Engineering an antibody Fv against a Hoeflea pentapeptide repeat protein

The target is a pentapeptide repeat protein from Hoeflea, or possibly one domain of it: MTKLIQASIAAIISLSFSNAAMAACSDPLGPKVDWSGCDKNHAYLTSADLTGADLTGANLYAANLYNADLGGADLRRADLTYANLMDAYLYGADMTDAIWTDGRLCAANSIGVCK

The starting Fv, with its heavy chain (HC) and light chain (LC) each numbered sequentially, is: VH: EVKLEESGGGLVQPGGSMKLSCAASGFEFSRYIMDWVRQSPEKGLEWVAEIWFKSANYAIHYAESVKGRFTVSRDDSKSSVYLQMNSLRAEDTGIYYCSGGLGKYWGQGTLVTVSA VL: QVVLTQSPGIMSASPGEKVTITCSASSSVLMVYWFQQKPGTSPKLWIYSTSNLASGVPARFRGSGSGTSYSLTISRMEAEDAATYYCQQHDRGSTTFGGGTKLEIK

Predicted structure:
């Protein structure tokens, strides 16, 4: 631990900015939460209210989003490979360039549906 | 209607090489992860390889049993995925399926027999 | 590599019997998919994400489990359910199948 001081100074500055980003990724679920770029691999999000959330570039691999409300969420470039979106509400969600639950790359203008 | 059609199988001697092809139609092939899966009476279904799409830099993963011997590739302009098999062994014998959509779509398979 | 062990390897059931097929993982896995295969045909996706029935799968089928222990259950066996069932797990860059369970009708 103490033997990493020089890399730690750069890492401490990065960790300070990463702490702000990690604080965003540690923010509790809720409407409009900013989880952009966050690692939510396998997250248990059944029936979660993620209305309007920023999930841009989030890792949601194998996340359980059963019955989640993702209305208006920004899912652009999110990885949803193997995620469970059964009964999820997706009206207005932007899934452009997301990797869909069946390994499909969503097309441009994937609003409410992965095209 | 989605179709996946494998070809290129046949009889080959141990140590030999063979290239399998899979032609796809009826879906937006270039946006799907594609897999090769094989089947033998002794081992049942065995995943062989996956290849991702262009925006993921065509990321590739192999089963440990085939690493260094098999090469998967794709040609999005022909809606086709390929499996180059080198240094073939008797245990590589089986029916080879291409699959897409994480098991949503399957071809009929092509038989590869590795026997002296 | 995660090893999936299915049990039993072969079983028979009479019409109307409850059937349970198990899939045990050598280490904890994310989820399990199930495939049905009848002789001379390609596998079909049967259950995805552990518990979700694929389109057209009869409601008598149920998937469950977590961690290292998963099962496929048929509440009442029908003749058409005779097939081989394979479980499968996915982890980034590593996909493995179980050895299969051949289910026969008595």
């Amino acid at each position: 631990m103490t033997k990493l001081i020089q890399a730690s100074i750069a890492a401490i500055i990065s960790l300070s900015f990463s702490n702000a980003a990690m604080a965003a990724c540690s923010d509790p679920l809720g409407p409009k939460v900013d989880w952009s770029g966050c690692d939510k691999n396998h997250a248990y999000l059944t029936s979660a209210d993620l209305t309007g959330a920023d999930l841009t570039g989030a890792n949601l691999y194998a996340a359980n989003l059963y019955n989640a409300d993702l209305g208006g969420a920004d899912l652009r470039r999110a990885d949803l490979t193997y995620a469970n979106l059964m009964d999820a509400y997706l009206y207005g969600a932007d899934m452009t360039d997301a990797i869909w639950t069946d390994g499909r790359l969503c097309a441009a203008n994937s609003i409410g549906v992965c095209k | 209607e989605v179709k996946l059609e494998e070809s290129g199988g046949g009889l080959v001697q141990p140590g030999g090489s063979m290239k399998l092809s899979c032609a796809a139609s009826g879906f937006e092939f270039s946006r799907y992860i594609m897999d090769w899966v094989r089947q033998s009476p002794e081992k049942g279904l065995e995943w062989v390889a996956e290849i991702w799409f262009k925006s993921a830099n065509y990321a590739i993963h192999y089963a440990e049993s085939v690493k260094g011997r098999f090469t998967v590739s794709r040609d999005d302009s022909k809606s086709s995925v390929y499996l180059q098999m080198n240094s073939l062994r008797a245990e590589d014998t089986g029916i080879y399926y291409c699959s897409g959509g994480l098991g949503k779509y399957w071809g009929q398979g092509t038989l590869v027999t590795v026997s002296a | 590599q995660v090893v999936l062990t299915q049990s039993p390897g072969i079983m028979s059931a009479s019409p109307g019997e409850k059937v349970t097929i198990t899939c045990s993982a050598s280490s904890s896995v994310l989820m399990v998919y199930w495939f049905q295969q009848k002789p001379g045909t390609s596998p079909k996706l049967w259950i995805y994400s552990t518990s979700n029935l694929a389109s057209g799968v009869p409601a008598r089928f149920r998937g469950s489990g977590s961690g290292t222990s998963y099962s496929l259950t048929i509440s009442r066996m029908e003749a058409e359910d005779a097939a081989t069932y394979y479980c499968q797990q996915h982890d980034r860059g590593s996909t493995t199948f179980g050895g299969g369970t051949k289910l026969e009708i008595k």

All structures and outcomes below are computed predictions and have not been verified by experiment.

The first step, HC L102→R, ranks worse than the starting design. In CDR-H3, L102 rests against target Y82, D102 and G103, whereas the arginine variant has no reliable pose. A long, charged side chain may be awkward in this space. The starting design remains the template, the best design so far, on which each step builds.

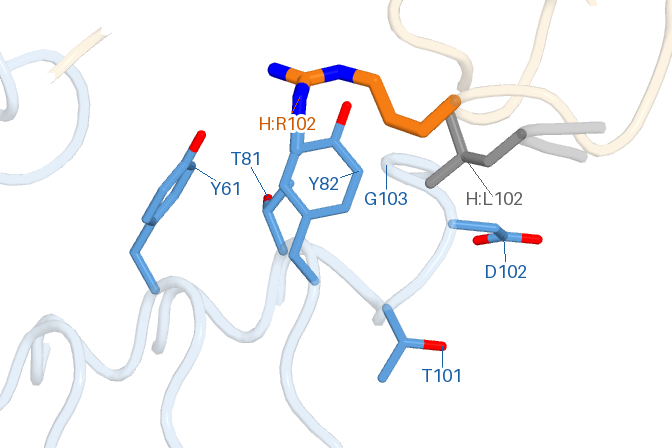
HC L102→R is shown near target Y82, D102 and G103, with the old side chain gray, the new one orange and the target's residues blue. Dashes in these pictures mark polar contacts in a single prediction; a bond that most other predictions lack is treated as absent in the text.

In step 2, HC Y32→R/LC L30→E also ranks worse. Y32 in CDR-H1 lies against target R104, and L30 in CDR-L1 against target H42. An arginine facing R104 might be repelled, but the variant cannot be placed with confidence, and the two effects cannot be separated.

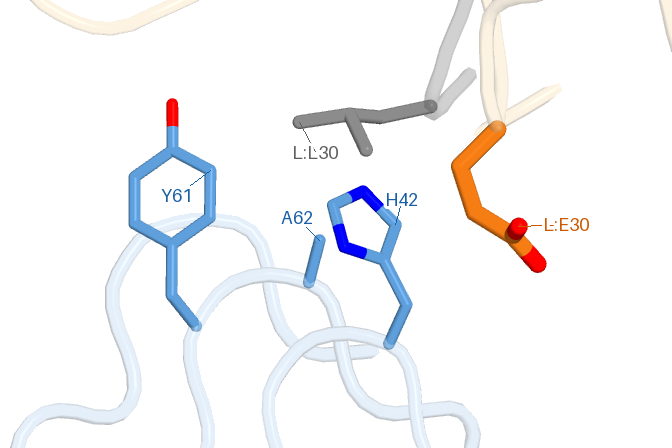
LC L30→E is shown near target H42, Y61 and A62, with the variant laid onto the earlier design's pose.

Step 3, LC Y33→I/N52→L, lowers the ranking. In the template, Y33 meets target Y82, while N52 in CDR-L2 hydrogen-bonds to target N84 and touches M86. The replacements offer neither an aromatic ring nor a hydrogen-bonding side chain, and the variant's pose is uncertain.

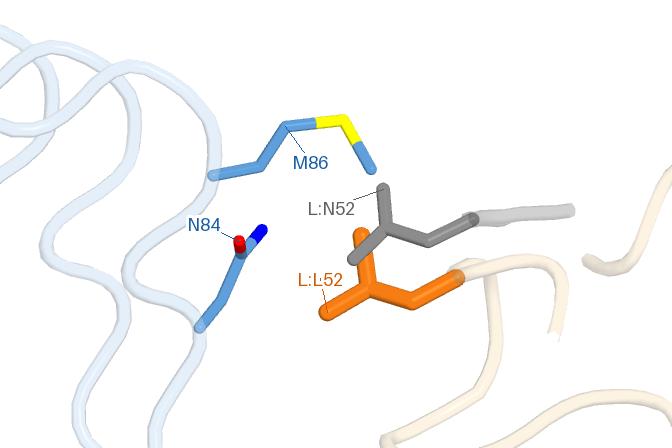
LC N52→L is shown beside target N84 and M86.

HC S55→F/L102→F, in step 4, ranks worse. S55 in CDR-H2 only grazes target L105, while L102 already sits against target Y82, D102 and G103. Either new ring could crowd its site, though without a dependable pose this is conjecture.

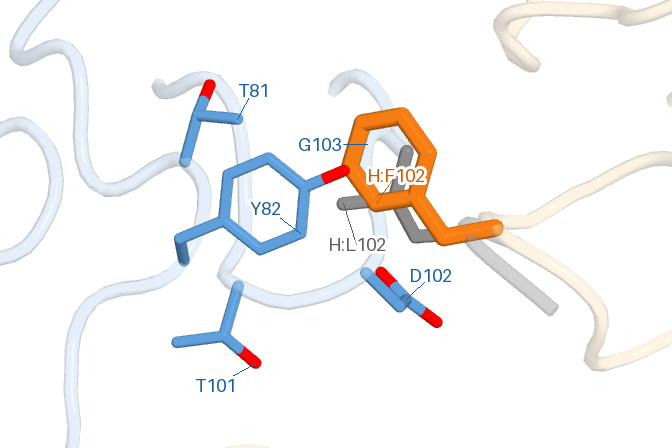
HC L102→F is shown among target T81, Y82, T101, D102 and G103.

Step 5 makes the change LC L30→N, and the design ranks far better. Leucine simply leans on target H42. Asparagine keeps that contact and hydrogen-bonds to the backbone of target H42 and A62, and LC H90 gains a backbone hydrogen bond to H42 as well. A short amide seems well matched to these exposed peptide groups, which leucine's side chain cannot satisfy. This design becomes the template.

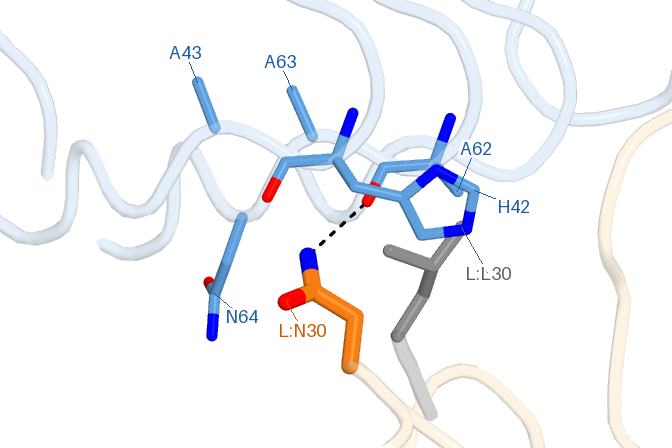
LC L30→N is shown near target H42, A62 and N64, with the old binder laid onto the new pose.

With LC D91→Y/T95→I in step 6, the design ranks better. Both positions lie in CDR-L3, where D91 only brushes target H42 and Y61, and T95 hardly reaches target Y82. Now Y91 settles against H42 and I95 against Y82. The larger, less polar side chains probably fill loose space beside these rings. Their individual shares are unknown, and both enter the template.

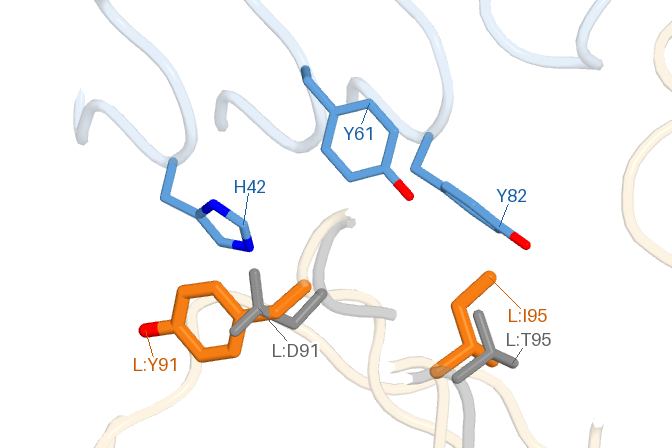
LC D91→Y/T95→I is shown with target H42, Y61 and Y82.

Step 7, LC Y33→L/Y91→N, ranks far worse. L33 still meets target Y82, but N91 gives up the tyrosine's close contact with target H42. Farther off, HC W52 loses target Y61, D79 and T81. Removing the two rings may loosen the fit across both chains.

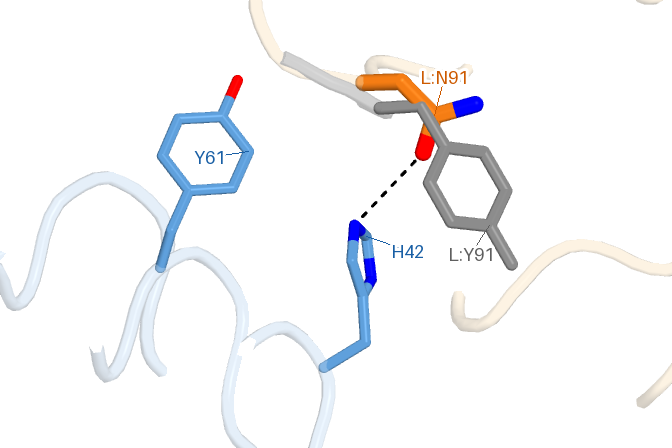
LC Y91→N is shown near target H42 and Y61.

LC Y33→W alone, in step 8, gives a design that ranks worse. Tryptophan lies against target Y82 as tyrosine does, yet HC W52 parts from target Y61 and T81. The larger ring may nudge the interface out of register, so aromatic character alone appears insufficient here.

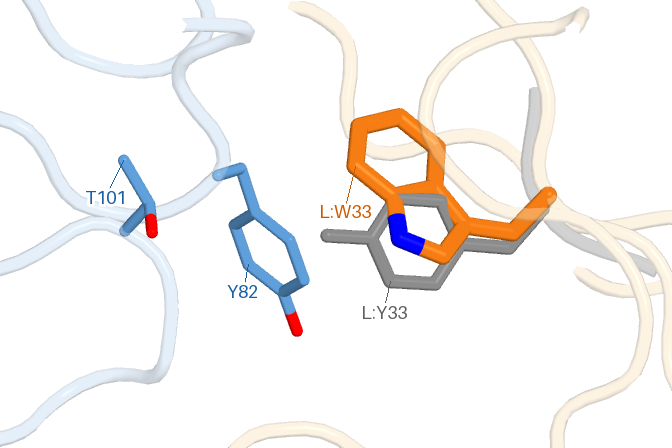
LC Y33→W is shown beside target Y82 and T101.

In step 9, HC Y32→F/L102→R ranks worse. F32 retains the contact with target R104. R102 keeps leucine's neighbors, target T81, Y82, D102 and G103, and adds a hydrogen bond to Y82. LC H90 gains contact with target Y61, but HC W52 loses Y61, D79 and T81. Arginine's showing in step 1 makes it the likelier cause, and a new hydrogen bond evidently need not improve a design.

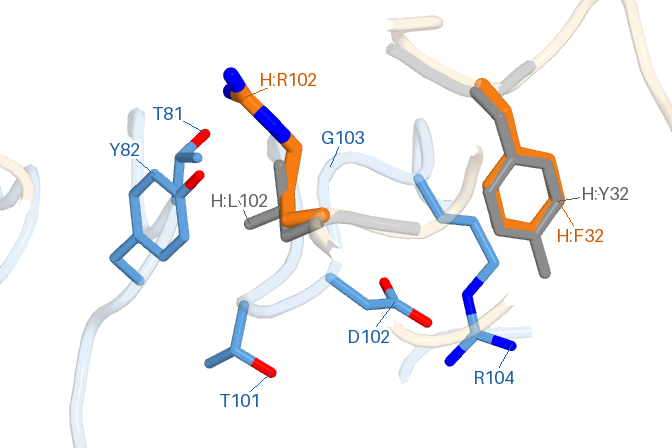
HC Y32→F/L102→R is shown with target T81, Y82, D102, G103 and R104.

Step 10, LC R92→I, leaves the ranking about the same. This CDR-L3 arginine hydrogen-bonds to target N59, lies along Y61 and forms a salt bridge with D79. Isoleucine keeps only the Y61 contact, and LC M31 loses target A62. The polar bonds may contribute little on balance, perhaps because water competes for them. The template keeps R92.

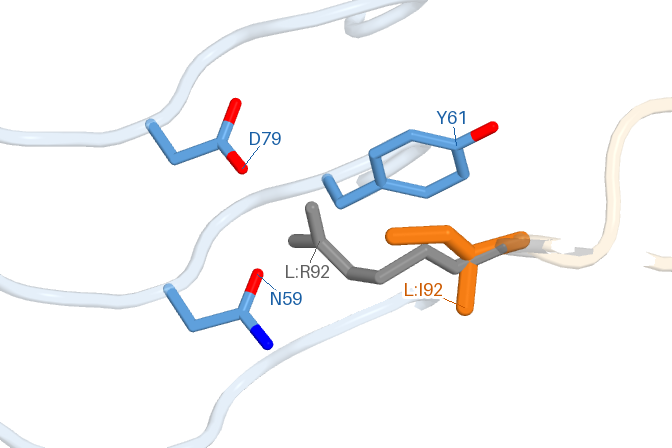
LC R92→I is shown near target N59, Y61 and D79.

LC N30→Q/S49→L, in step 11, ranks far worse. Glutamine still bonds to the backbone of target H42, but gives up the bond to A62 while touching Y44 and bonding to N64. In CDR-L2, L49 adds target M86 to serine's contact with N84. Meanwhile, LC N52 loses its bond to target N84, LC M31 leaves A62, and HC K104 fits less closely against target D102. Either longer side chain could be displacing well-placed neighbors.

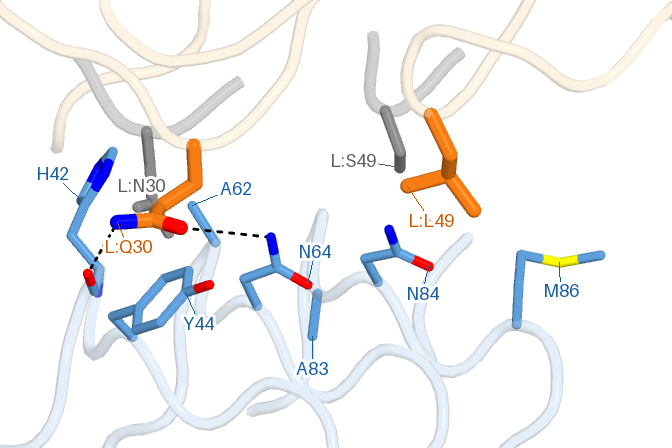
LC N30→Q/S49→L is shown with target H42, Y44, A62, N64, N84 and M86.

In step 12, HC L102→I ranks far worse. Isoleucine touches the same target residues as leucine, T81, Y82, D102 and G103, although HC W52 loses T81 and LC R92 loses its bond to target N59. These contacts hardly explain so large a drop. Branching nearer the backbone may strain the loop or spoil a close fit.

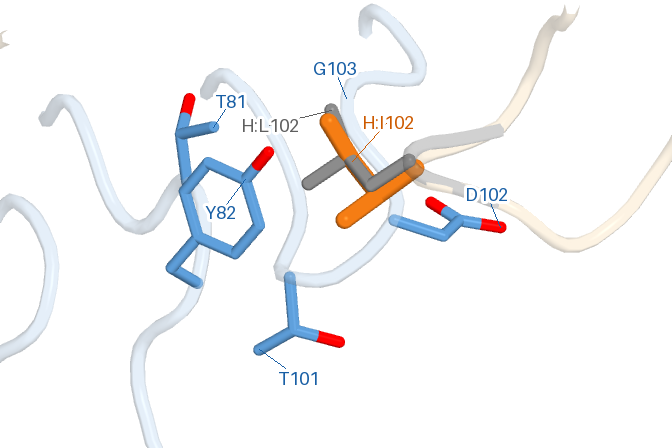
HC L102→I is shown among target T81, Y82, D102 and G103.

Step 13, HC R31→K/LC Y91→D, ranks below the template. In CDR-H1, lysine preserves the packing and main-chain pairing with target L105, but lacks arginine's additional bonds to the backbone of L105 and K115. A guanidinium group can bridge carbonyls more readily than a single amine. D91 again only skims target H42 and Y61, and LC M31 loses target A62, so both changes may contribute.

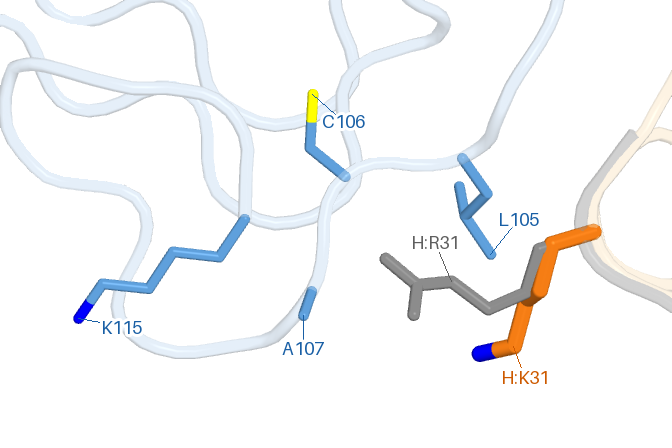
HC R31→K is shown near target L105, C106, A107 and K115.

With LC R92→N in step 14, the design ranks worse. Asparagine abandons target N59, Y61 and D79 and merely grazes H42. HC W52 also loses target Y61 and T81, and LC N30 loses its bond to the target H42 backbone. Since isoleucine is tolerated here, covering Y61 seems to matter more than keeping the polar bonds.

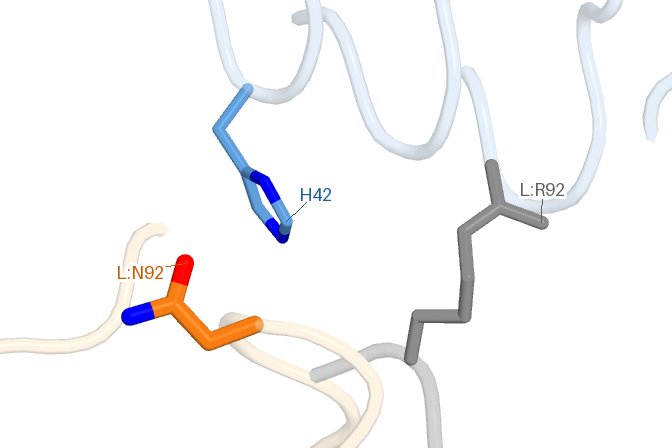
LC R92→N is shown near target H42, with the old binder laid onto the new pose.

Step 15, HC S55→D/LC Y33→F, ranks far worse. D55 makes closer contact with target L105 than serine does, but brings its negative charge near target D97. F33 still meets target Y82, while LC M31 loses target A62 and LC R92 its bond to N59. Charge repulsion is a plausible cause, though the missing tyrosine hydroxyl may also matter.

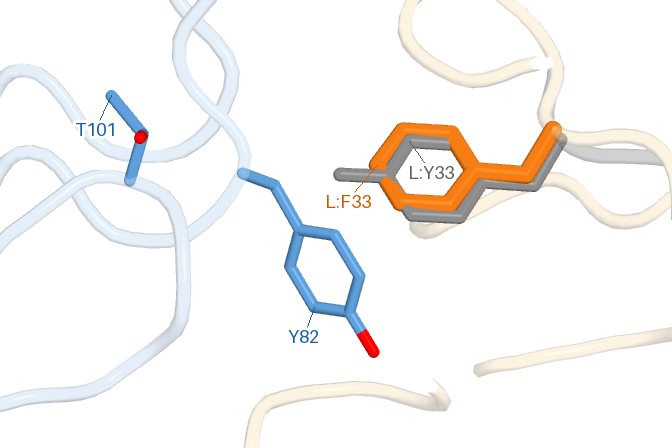
LC Y33→F is shown beside target Y82 and T101.

HC F53→W/LC R92→E, in step 16, ranks worse. In CDR-H2, W53 adds target R104 to phenylalanine's contacts with I99 and L105. E92 trades arginine's contacts with target N59, Y61 and D79 for a backbone hydrogen bond to H42. The pose shifts, and HC R31 no longer lies against target L105, nor HC W52 against Y61 and D79. An acid probably suits the neighborhood of D79 poorly, but the bulkier ring may share the blame.

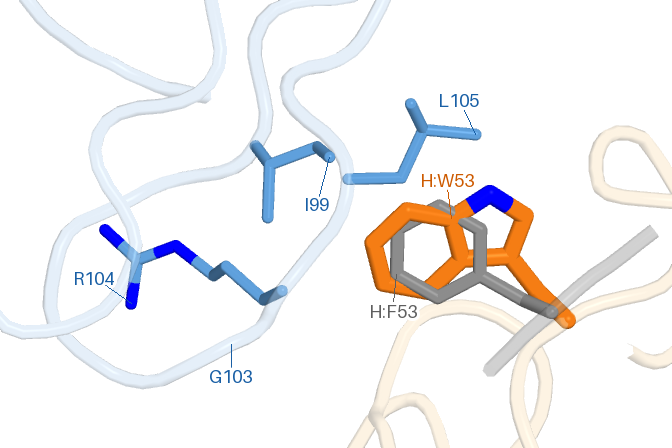
HC F53→W is shown with target I99, G103, R104 and L105.

In step 17, HC W52→R/LC R92→I ranks better. In CDR-H2, W52 spreads over target Y61, D79, T81 and I99, and arginine exchanges these contacts for a salt bridge with D79. I92 releases D79 and N59 but stays against Y61, and LC N52 loses its bond to target N84. Because I92 alone makes little difference in step 10, the gain probably comes from R52, perhaps helped by having D79 to itself. Both changes are kept.

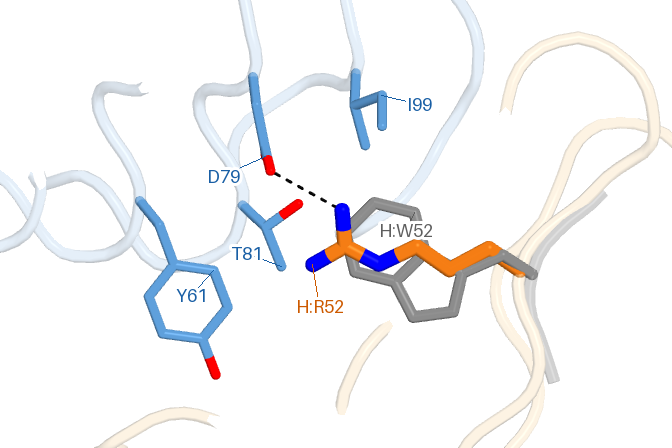
HC W52→R is shown near target Y61, D79, T81 and I99.

This design is the best overall. It carries HC W52→R and LC L30→N/D91→Y/R92→I/T95→I, ranks far better than the start and has a confidently predicted interface. Its sequence is: VH: EVKLEESGGGLVQPGGSMKLSCAASGFEFSRYIMDWVRQSPEKGLEWVAEIRFKSANYAIHYAESVKGRFTVSRDDSKSSVYLQMNSLRAEDTGIYYCSGGLGKYWGQGTLVTVSA VL: QVVLTQSPGIMSASPGEKVTITCSASSSVNMVYWFQQKPGTSPKLWIYSTSNLASGVPARFRGSGSGTSYSLTISRMEAEDAATYYCQQHYIGSITFGGGTKLEIK

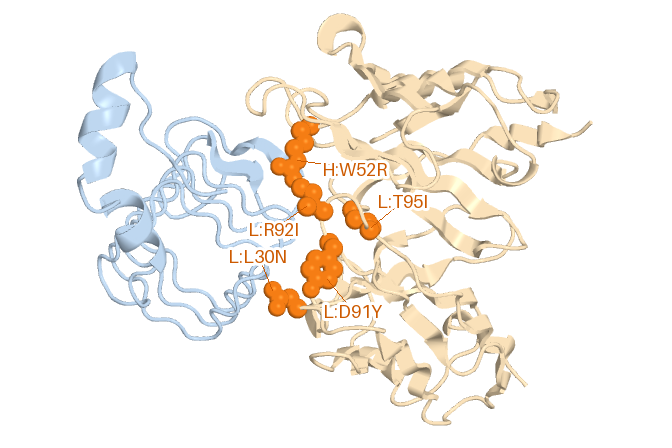
The whole final complex is shown with the target pale blue, the binder pale orange and the side chains that differ from the start as orange spheres.

For this target, the predictions favor a short amide at LC 30 to bond with the backbone of target H42 and A62, and arginine at HC 52 to pair with target D79. They also favor covering the target's exposed rings: LC Y91 against H42, LC I92 against Y61, and LC Y33, H90 and I95 with HC L102 around Y82. Along the target strand from G103 to L105, the best design retains main-chain hydrogen bonds from HC R31 and I33 and aromatic packing from HC Y32 and F53, with HC K104 pairing with target D102 nearby.

The predictions argue against replacing HC L102, even with isoleucine, or LC Y33, even with another aromatic, although only tryptophan is tested alone at LC 33. They also disfavor a small polar residue at LC 92 that leaves target Y61 uncovered. Less certainly, since the evidence comes from paired changes, they advise against acids near target D79 or D97, small polar residues at LC 91, and longer side chains in place of LC N30 or S49.